# Substitutions in a minibinder against a DUF2267 protein

The target, a DUF2267 domain-containing protein from Dietzia timorensis: MALTDTQRGDGVDDFLTQVREKASQLSSNTEAETVTNVVLEVLADAVSVEQMAELLKSVPDLLTPSGKSVAGNPDQIDVQHFLKRVQDESEFTDEGLAEPHARAVLSTVAEWVPGDQLDDTLAQLPKSLRDLFTVNP

The starting 68-residue minibinder: SREKELKALFAPVEREAKRTGRSIAAVFLRHMRAMRRDAGAERARAFKEDFIEYVEMREELRKRGLLQ

Co-folded model of the target and the binder:
């Protein structure tokens, strides 16, 4: 699983394939990338800038801007607010799909980042959001 | 100096984040993706590496009480 050097950009397709394995409604890597970009942007508002910078060392460089830009407040984000932003900002996240899409992305992030970085990230999040970093609730 | 270079490079990201209320990391992600689209993967990757260095520099300055 970790035999590919994810820092060289080859990991984008691998990452998006893993997202699609968890969210089969996403019919292309372009759709998966769009959803991933939205989820990562909402995550970036939910954690410190320093924590997001650490995560970016392990997550591949994504290609396409996605979703609508909505002015946000980076103060406390609970799971309902998180999922509403994912639904609102993601072109490919129909009603009812925000949680499975967010979970597909965040559990893939959890598999790609070192465990100590994951623990530090989870420590900054409400418990309800931490659950999204697992494949099964 | 490298510090001045990084501050200049990310001043637009900082201004947009302040204007929009978004985290500078969220704004950075949008800028990086636009740069990858417009200027290519290698340049976008270098921009990401610069961002990581910028954030580390700011955290170091904050620990010393020198944040600007």
């Amino acid at each position: 699983m970790a035999l590919t050097d994810t820092q060289r950009g080859d990991g984008v397709d691998d990452f998006l394939t893993q997202v699609r394995e968890k969210a089969s409604q996403l019919s292309s890597n372009t759709e998966a990338e769009t959803v991933t970009n939205v989820v990562l942007e909402v995550l970036a508002d939910a954690v410190s800038v320093e924590q997001m910078a650490e995560l970016l060392k392990s997550v591949p460089d994504l290609l396409t801007p996605s979703g609508k830009s909505v002015a946000g407040n980076p103060d406390q984000i609970d799971v309902q607010h998180f999922l509403k932003r994912v639904q609102d900002e993601s072109e490919f996240t129909d009603e009812g799909l925000a949680e499975p899409h967010a979970r597909a992305v965040l559990s893939t992030v959890a598999e790609w980042v070192p465990g100590d970085q994951l623990d530090d990230t989870l420590a900054q999040l409400p418990k309800s959001l931490r659950d999204l970093f697992t494949v099964n609730p | 100096s490298r510090e001045k270079e990084l501050k200049a490079l990310f001043a637009p990201v900082e201004r947009e984040a302040k204007r929009t209320g978004r985290s500078i990391a969220a704004v950075f992600l949008r800028h990086m993706r636009a740069m990858r689209r417009d200027a290519g993967a290698e340049r976008a990757r270098a921009f990401k590496e610069d961002f990581i260095e910028y954030v580390e520099m700011r955290e170091e300055l904050r620990k010393r009480g020198l944040l600007q």

The target site combines hydrophobic residues (Leu40, Val49, Met52, Leu56, Leu63), acidic ones (Glu41, Asp45, Glu50, Asp61) and loop backbone around Lys68 to Gly72. The binder faces it with helices 2 and 3 and the loop preceding helix 2.

All structures and binding effects here are computed estimates that only experiments could confirm. Each mutant is built from, and compared with, the best design so far, called the incumbent. Substituted residues always belong to the binder.

## 1. How do Arg22 to Asn, Phe51 to Tyr and Glu56 to Ser fare?

Result: The mutant scores far below the incumbent, with no reliable pose. Asn cannot reproduce the salt bridge from loop residue Arg22 to target Asp45, nor Ser that from Glu56 to target Lys57. Tyr adds a hydroxyl where Phe51 meets target Leu56. Any could be responsible.

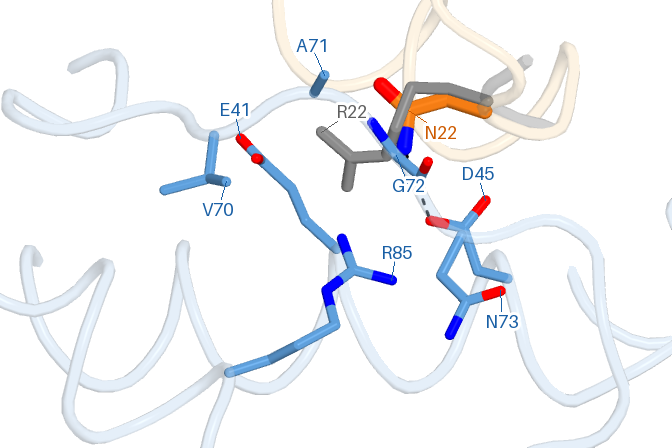
Arg22 to Asn near target Asp45 and Val70, with the old side chain gray, the new orange and target residues blue. The close-ups each come from a single predicted structure, whose polar contacts are dashed; a bond that most other predictions lack is treated as absent in the text.

## 2. What comes of Leu29 to Ile, Ala34 to His and Glu56 to Arg?

Result: This mutant is far inferior by the score. In helix 2, Ile29 keeps target Leu40 and Glu41 but loses Leu56, while position 34 still has no steady partner. Arg56 replaces a salt bridge to target Lys57 with like charges. Poorer packing and repulsion may both contribute.

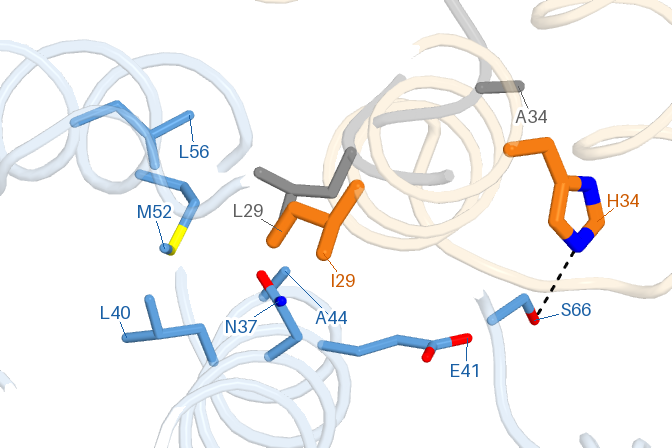
Leu29 to Ile and Ala34 to His, with target Leu40, Glu41 and Leu56.

## 3. What do Arg22 to Tyr and Arg33 to Leu do?

Result: The score falls far below the incumbent's, and the binder's placement is uncertain. Arg22 and Arg33 pair with target Asp45 and Glu41 respectively, so two salt bridges go at once, a plausible cost on an acidic surface.

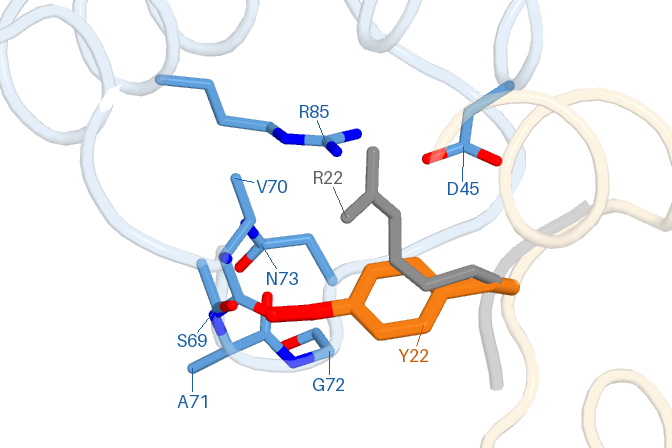
Arg22 to Tyr near target Asp45, Val70 and Ala71.

## 4. How do Arg33 to Gln, Lys48 to Glu and Glu56 to Tyr compare?

Result: They score far below the incumbent and yield no dependable complex. The original residues form salt bridges with target Glu41, Asp61 and Lys57 respectively. Glu48, in helix 3, would also put an acid beside Asp61, probably repelling it.

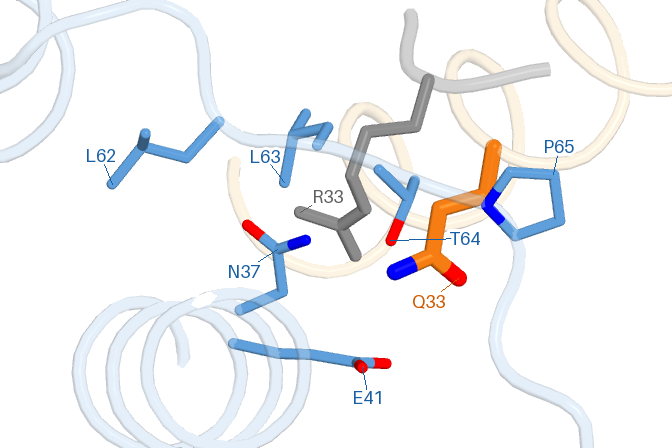
Arg33 to Gln near target Asn37, Glu41 and Leu63.

## 5. What follows from Ser23 to Tyr, Ile24 to Val and Glu56 to Ser?

Result: By the score, the mutant is far inferior, and its pose is unresolved. Loop residue Ser23 hydrogen-bonds to the backbone of target Ala44, a close approach that Tyr may not fit. Val shortens a side chain resting on target Val49, and Ser56 again forfeits the Lys57 pairing.

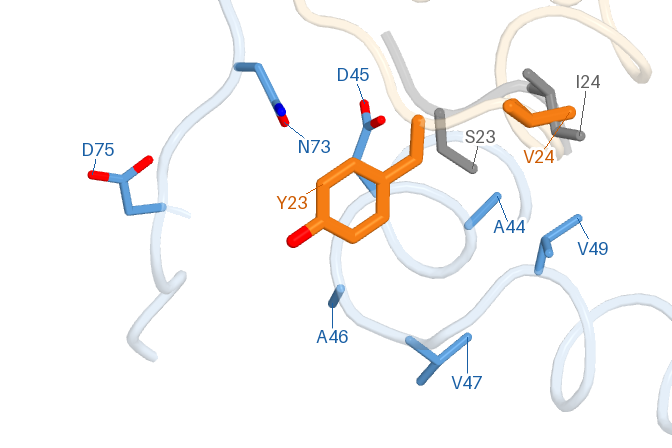
Ser23 to Tyr and Ile24 to Val, with target Ala44, Asp45 and Val49.

## 6. How do Arg22 to Glu, Met32 to Ile and Glu56 to Ser perform?

Result: This combination scores far below the incumbent, without a convincing pose. Glu22 reverses the charge facing target Asp45, while Met32 only grazes target Asp61 beforehand. Repulsion is plausible, but Ser56, shared with mutants 1 and 5, is also a suspect.

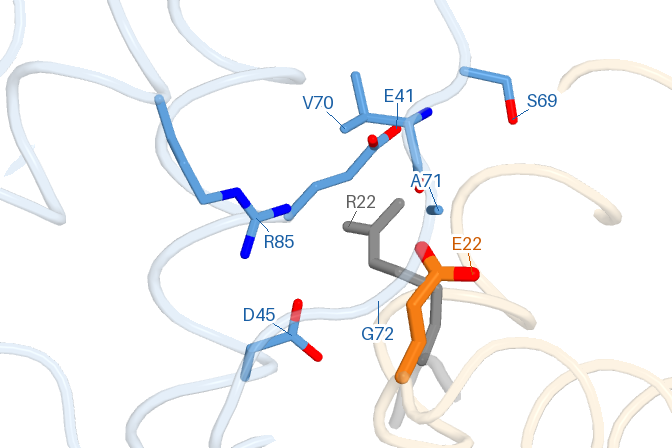
Arg22 to Glu near target Glu41, Asp45 and Arg85.

## 7. What happens with Ala25 to Met, Arg45 to Asn and Lys48 to Ser?

Result: The mutant is far inferior by the score and cannot be placed reliably. Ala25, in helix 2, sits against target Met52, perhaps leaving little room. The other substitutions remove two positive charges near target Asp61, including its salt-bridge partner Lys48.

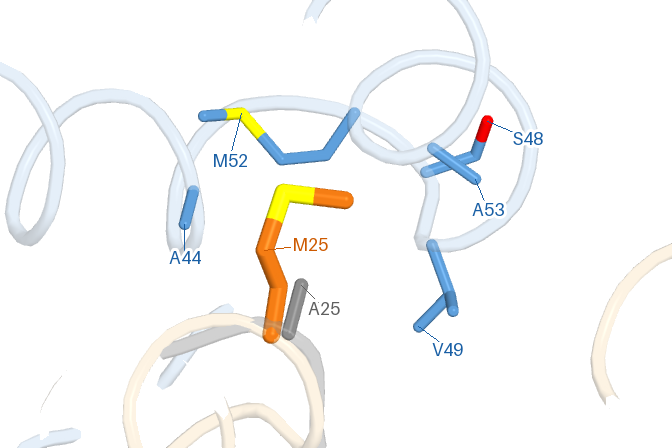
Ala25 to Met, overlaid on the incumbent's pose, near target Ala44 and Met52.

## 8. What is the effect of Arg30 to Tyr, Arg45 to Tyr and Val55 to Ile?

Result: Together they score far below the incumbent, leaving the pose in doubt. Arg30, in helix 2, links target Glu41 to the Lys68 backbone, which uncharged Tyr is unlikely to match. Arg45 barely reaches target Asp61, and Ile adds bulk against target Val49, Glu50 and Ala53.

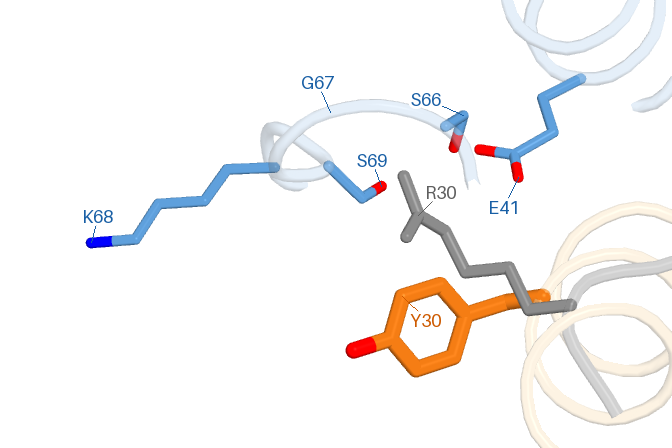
Arg30 to Tyr near target Glu41 and Lys68.

## 9. How do Thr20 to Val, Ser23 to Pro and Ile52 to Met fare?

Result: Far inferior by the score, this mutant has no trustworthy pose. Ser23 hydrogen-bonds to target Ala44 and, through its own backbone, Asp45. Pro lacks both the hydroxyl and the amide hydrogen, a likely problem. Thr20 only brushes the target, and Ile52 lies against target Lys57.

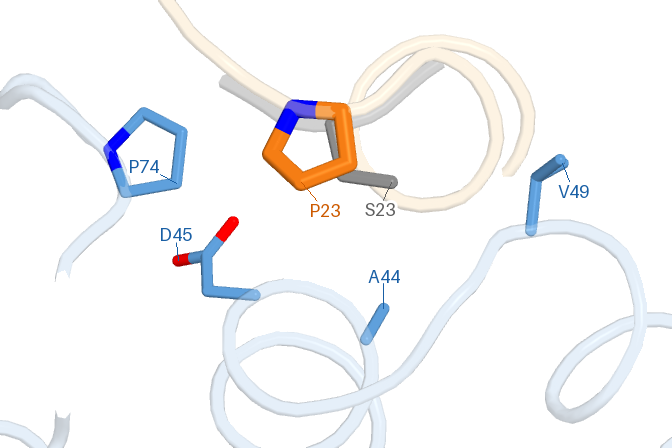
Ser23 to Pro near target Ala44 and Asp45.

## 10. What comes of Thr20 to Val, Arg33 to Ala and Val55 to Ala?

Result: The mutant scores above the incumbent and replaces it. Val20, in helix 1, gains a backbone-to-backbone hydrogen bond with target Gly72. Ala33 gives up the salt bridge to target Glu41, and Ala55 keeps only Glu50. Meanwhile, binder Arg22 and Lys48 gain hydrogen bonds to the target backbone at Glu41 and Val59. Smaller side chains may let the binder settle closer, though no substitution is isolated.

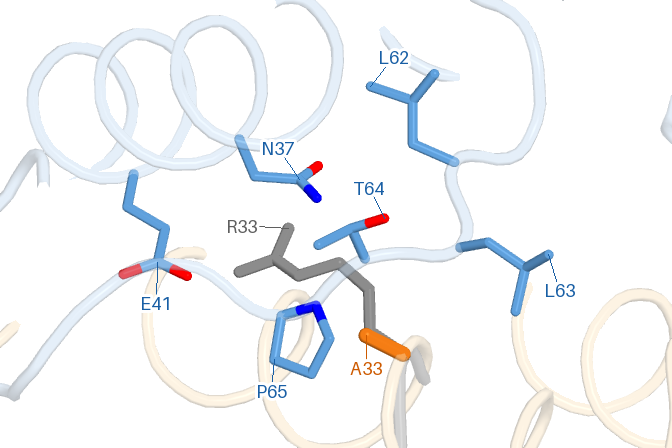
Arg33 to Ala near target Glu41, Leu63 and Pro65.

## 11. What do Ala26 to Tyr, Arg30 to Asn and Ala55 to Met do?

Result: They score far below the new incumbent, with no credible pose. Asn is probably too short for Arg30's network with target Glu41, Ser66, Gly67 and Lys68. Tyr26 and Met55 may crowd target Glu41 and Glu50 respectively.

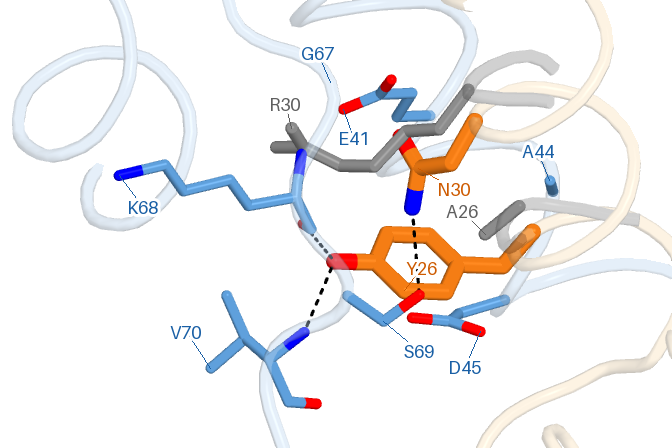
Arg30 to Asn and Ala26 to Tyr, with target Glu41, Asp45 and Lys68.

## 12. How do Arg30 to His and Ala33 to Met compare?

Result: The pair is inferior by the score. His30 hydrogen-bonds to target Glu41 but loses the salt bridge and the loop contacts. Met33 lies against target Asn37 and Leu63 to Pro65, more than Ala reaches, yet this apparently does not compensate.

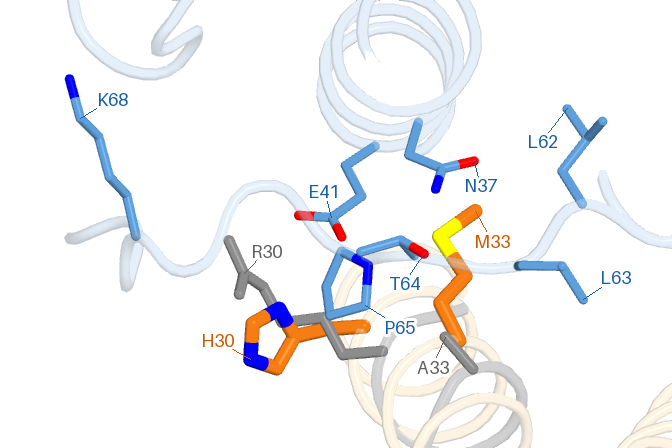
Arg30 to His and Ala33 to Met, with target Glu41, Leu63 and Lys68.

## 13. What follows from Phe51 to Met, Tyr54 to Leu and Arg62 to Glu?

Result: This mutant scores far below the incumbent, and its position is unclear. In helix 3, Met removes a ring covering target Val49, Ala53 and Leu56, while Glu62 would repel Arg62's salt-bridge partner, target Glu50. Tyr54 has no steady target contact to lose.

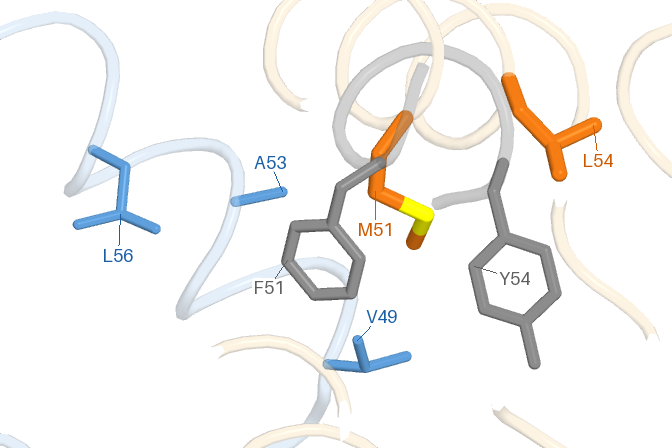
Phe51 to Met and Tyr54 to Leu, with target Val49, Ala53 and Leu56.

## 14. How do Ala25 to Arg, Ala33 to Val and Arg62 to Tyr perform?

Result: The score ranks them far below the incumbent, and no firm pose emerges. Arg25 brings bulk and charge to target Met52, suggesting crowding as with Met25. Val33 enlarges a lightly contacting residue, and Tyr62 cannot form the salt bridge to target Glu50.

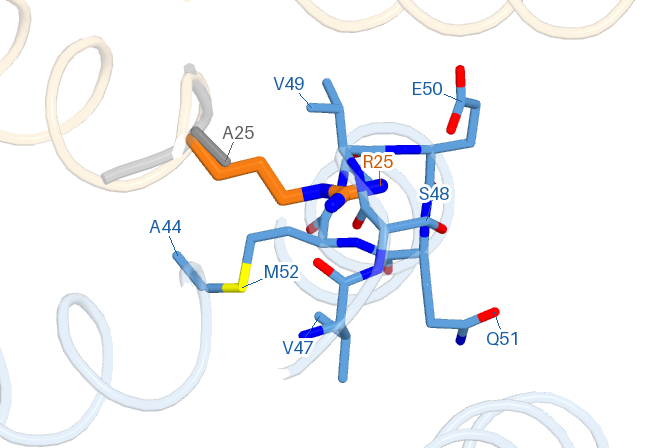
Ala25 to Arg, overlaid on the incumbent's pose, near target Val49 and Met52.

## 15. What happens with Glu59 to Lys and Arg62 to Lys?

Result: Superior by the score, this mutant becomes the incumbent. Lys62 preserves the salt bridge to target Glu50 and also packs against it. Lys59 touches Glu50 less than Glu59 does, but trading an acid for a base here probably improves the charge match.

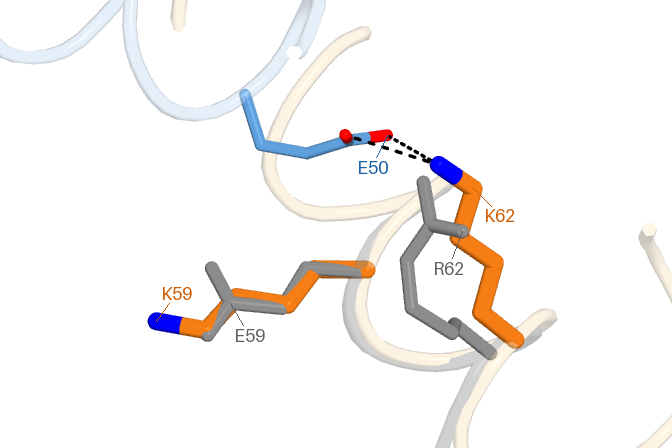
Arg62 to Lys and Glu59 to Lys beside target Glu50.

## 16. What is the effect of Lys18 to Glu, Arg36 to Ala and Ala41 to Pro?

Result: The mutant scores above the incumbent, and all three substitutions carry forward. Ala36 loses a salt bridge to target Asp10 but stays against Leu63, which binder Met32 now joins and Pro41 grazes. Position 18 remains without a steady contact. Better packing around Leu63 may explain the gain.

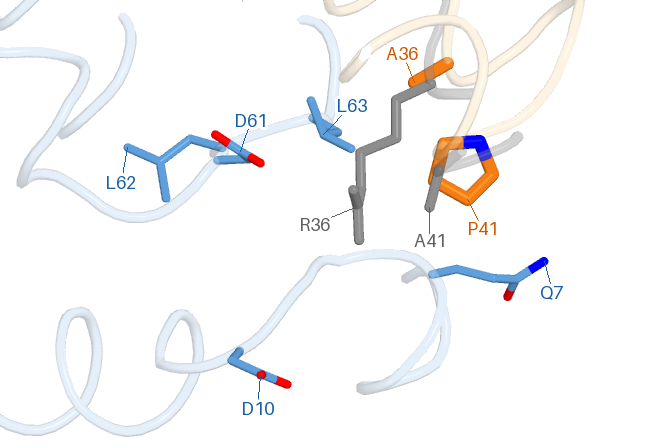
Arg36 to Ala and Ala41 to Pro, with target Gln7, Asp10 and Leu63.

## 17. How do Val20 to Thr, Arg30 to Ala and Phe51 to Tyr fare?

Result: This design is far inferior by the score. Thr20 loses the hydrogen bond to target Gly72, and Ala30 abandons the Glu41 salt bridge and loop network. Tyr51 adds a hydrogen bond to the target Val49 backbone and contact with Met52, but the losses appear to dominate.

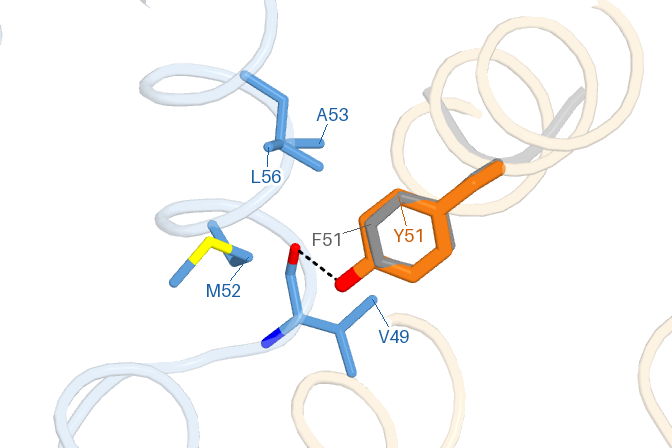
Phe51 to Tyr among target Val49, Met52, Ala53 and Leu56.

## 18. What do Ala33 to Pro and Arg43 to Ala do?

Result: The mutant scores about level with the incumbent, which stays. Pro33 extends contact from target Pro65 to Leu63 and Thr64, and position 43 has no steady partner either way. The extra contact brings no evident gain.

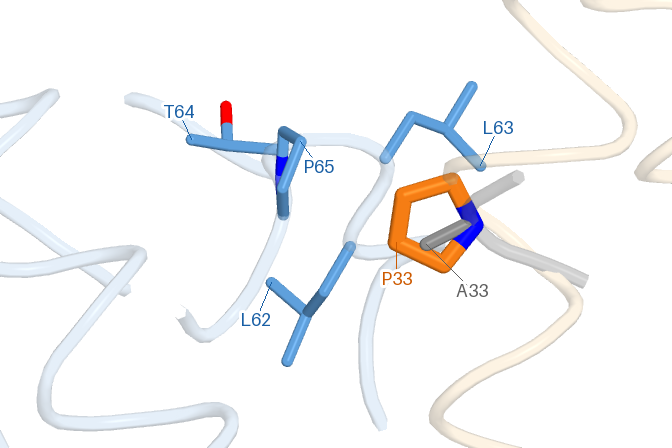
Ala33 to Pro near target Leu63, Thr64 and Pro65.

## The best design and what the target favors

Mutant 16, which also carries the substitutions of mutants 10 and 15, is best overall and scores far above the start, with a confidently predicted interface.

Its sequence: SREKELKALFAPVEREAERVGRSIAAVFLRHMAAMARDAGPERARAFKEDFIEYAEMRKELKKRGLLQ

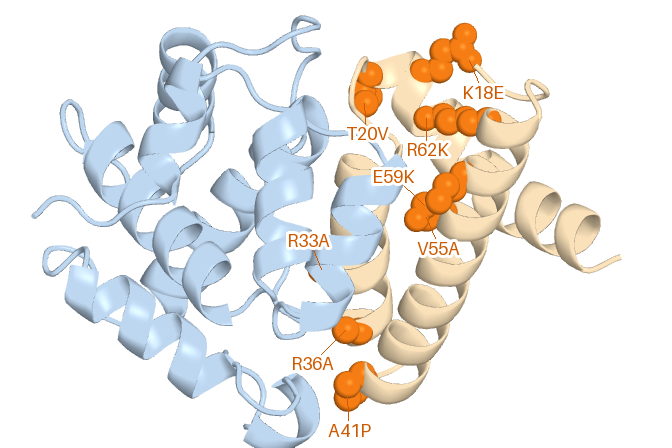
The final complex, with the target pale blue, the binder pale orange and side chains differing from the start as orange spheres.

The predictions favor positive side chains facing the target's acids: binder Arg22 at Asp45, Arg30 at Glu41, Arg45 and Lys48 at Asp61, and Arg58, Lys59 and Lys62 around Glu50 and Glu54. Arg30 also reaches the target loop, and every mutant replacing it scores lower.

They favor hydrophobic Phe28, Leu29 and Phe51 on the binder over target Leu56, and Met32 on Leu63. Close approaches appear to suit small residues: binder Ser23, Ala25, Ala26, Ala36 and Ala55, with Ala or Pro at 33. Binder Val20 accompanies a backbone hydrogen bond to target Gly72.

Since substitutions are always tested together, individual preferences remain inferences. The predictions argue against acids at binder positions 22, 48 and 62, bulk at 23, 25 and 26, Pro at 23, and giving up Arg30's network for extra packing elsewhere.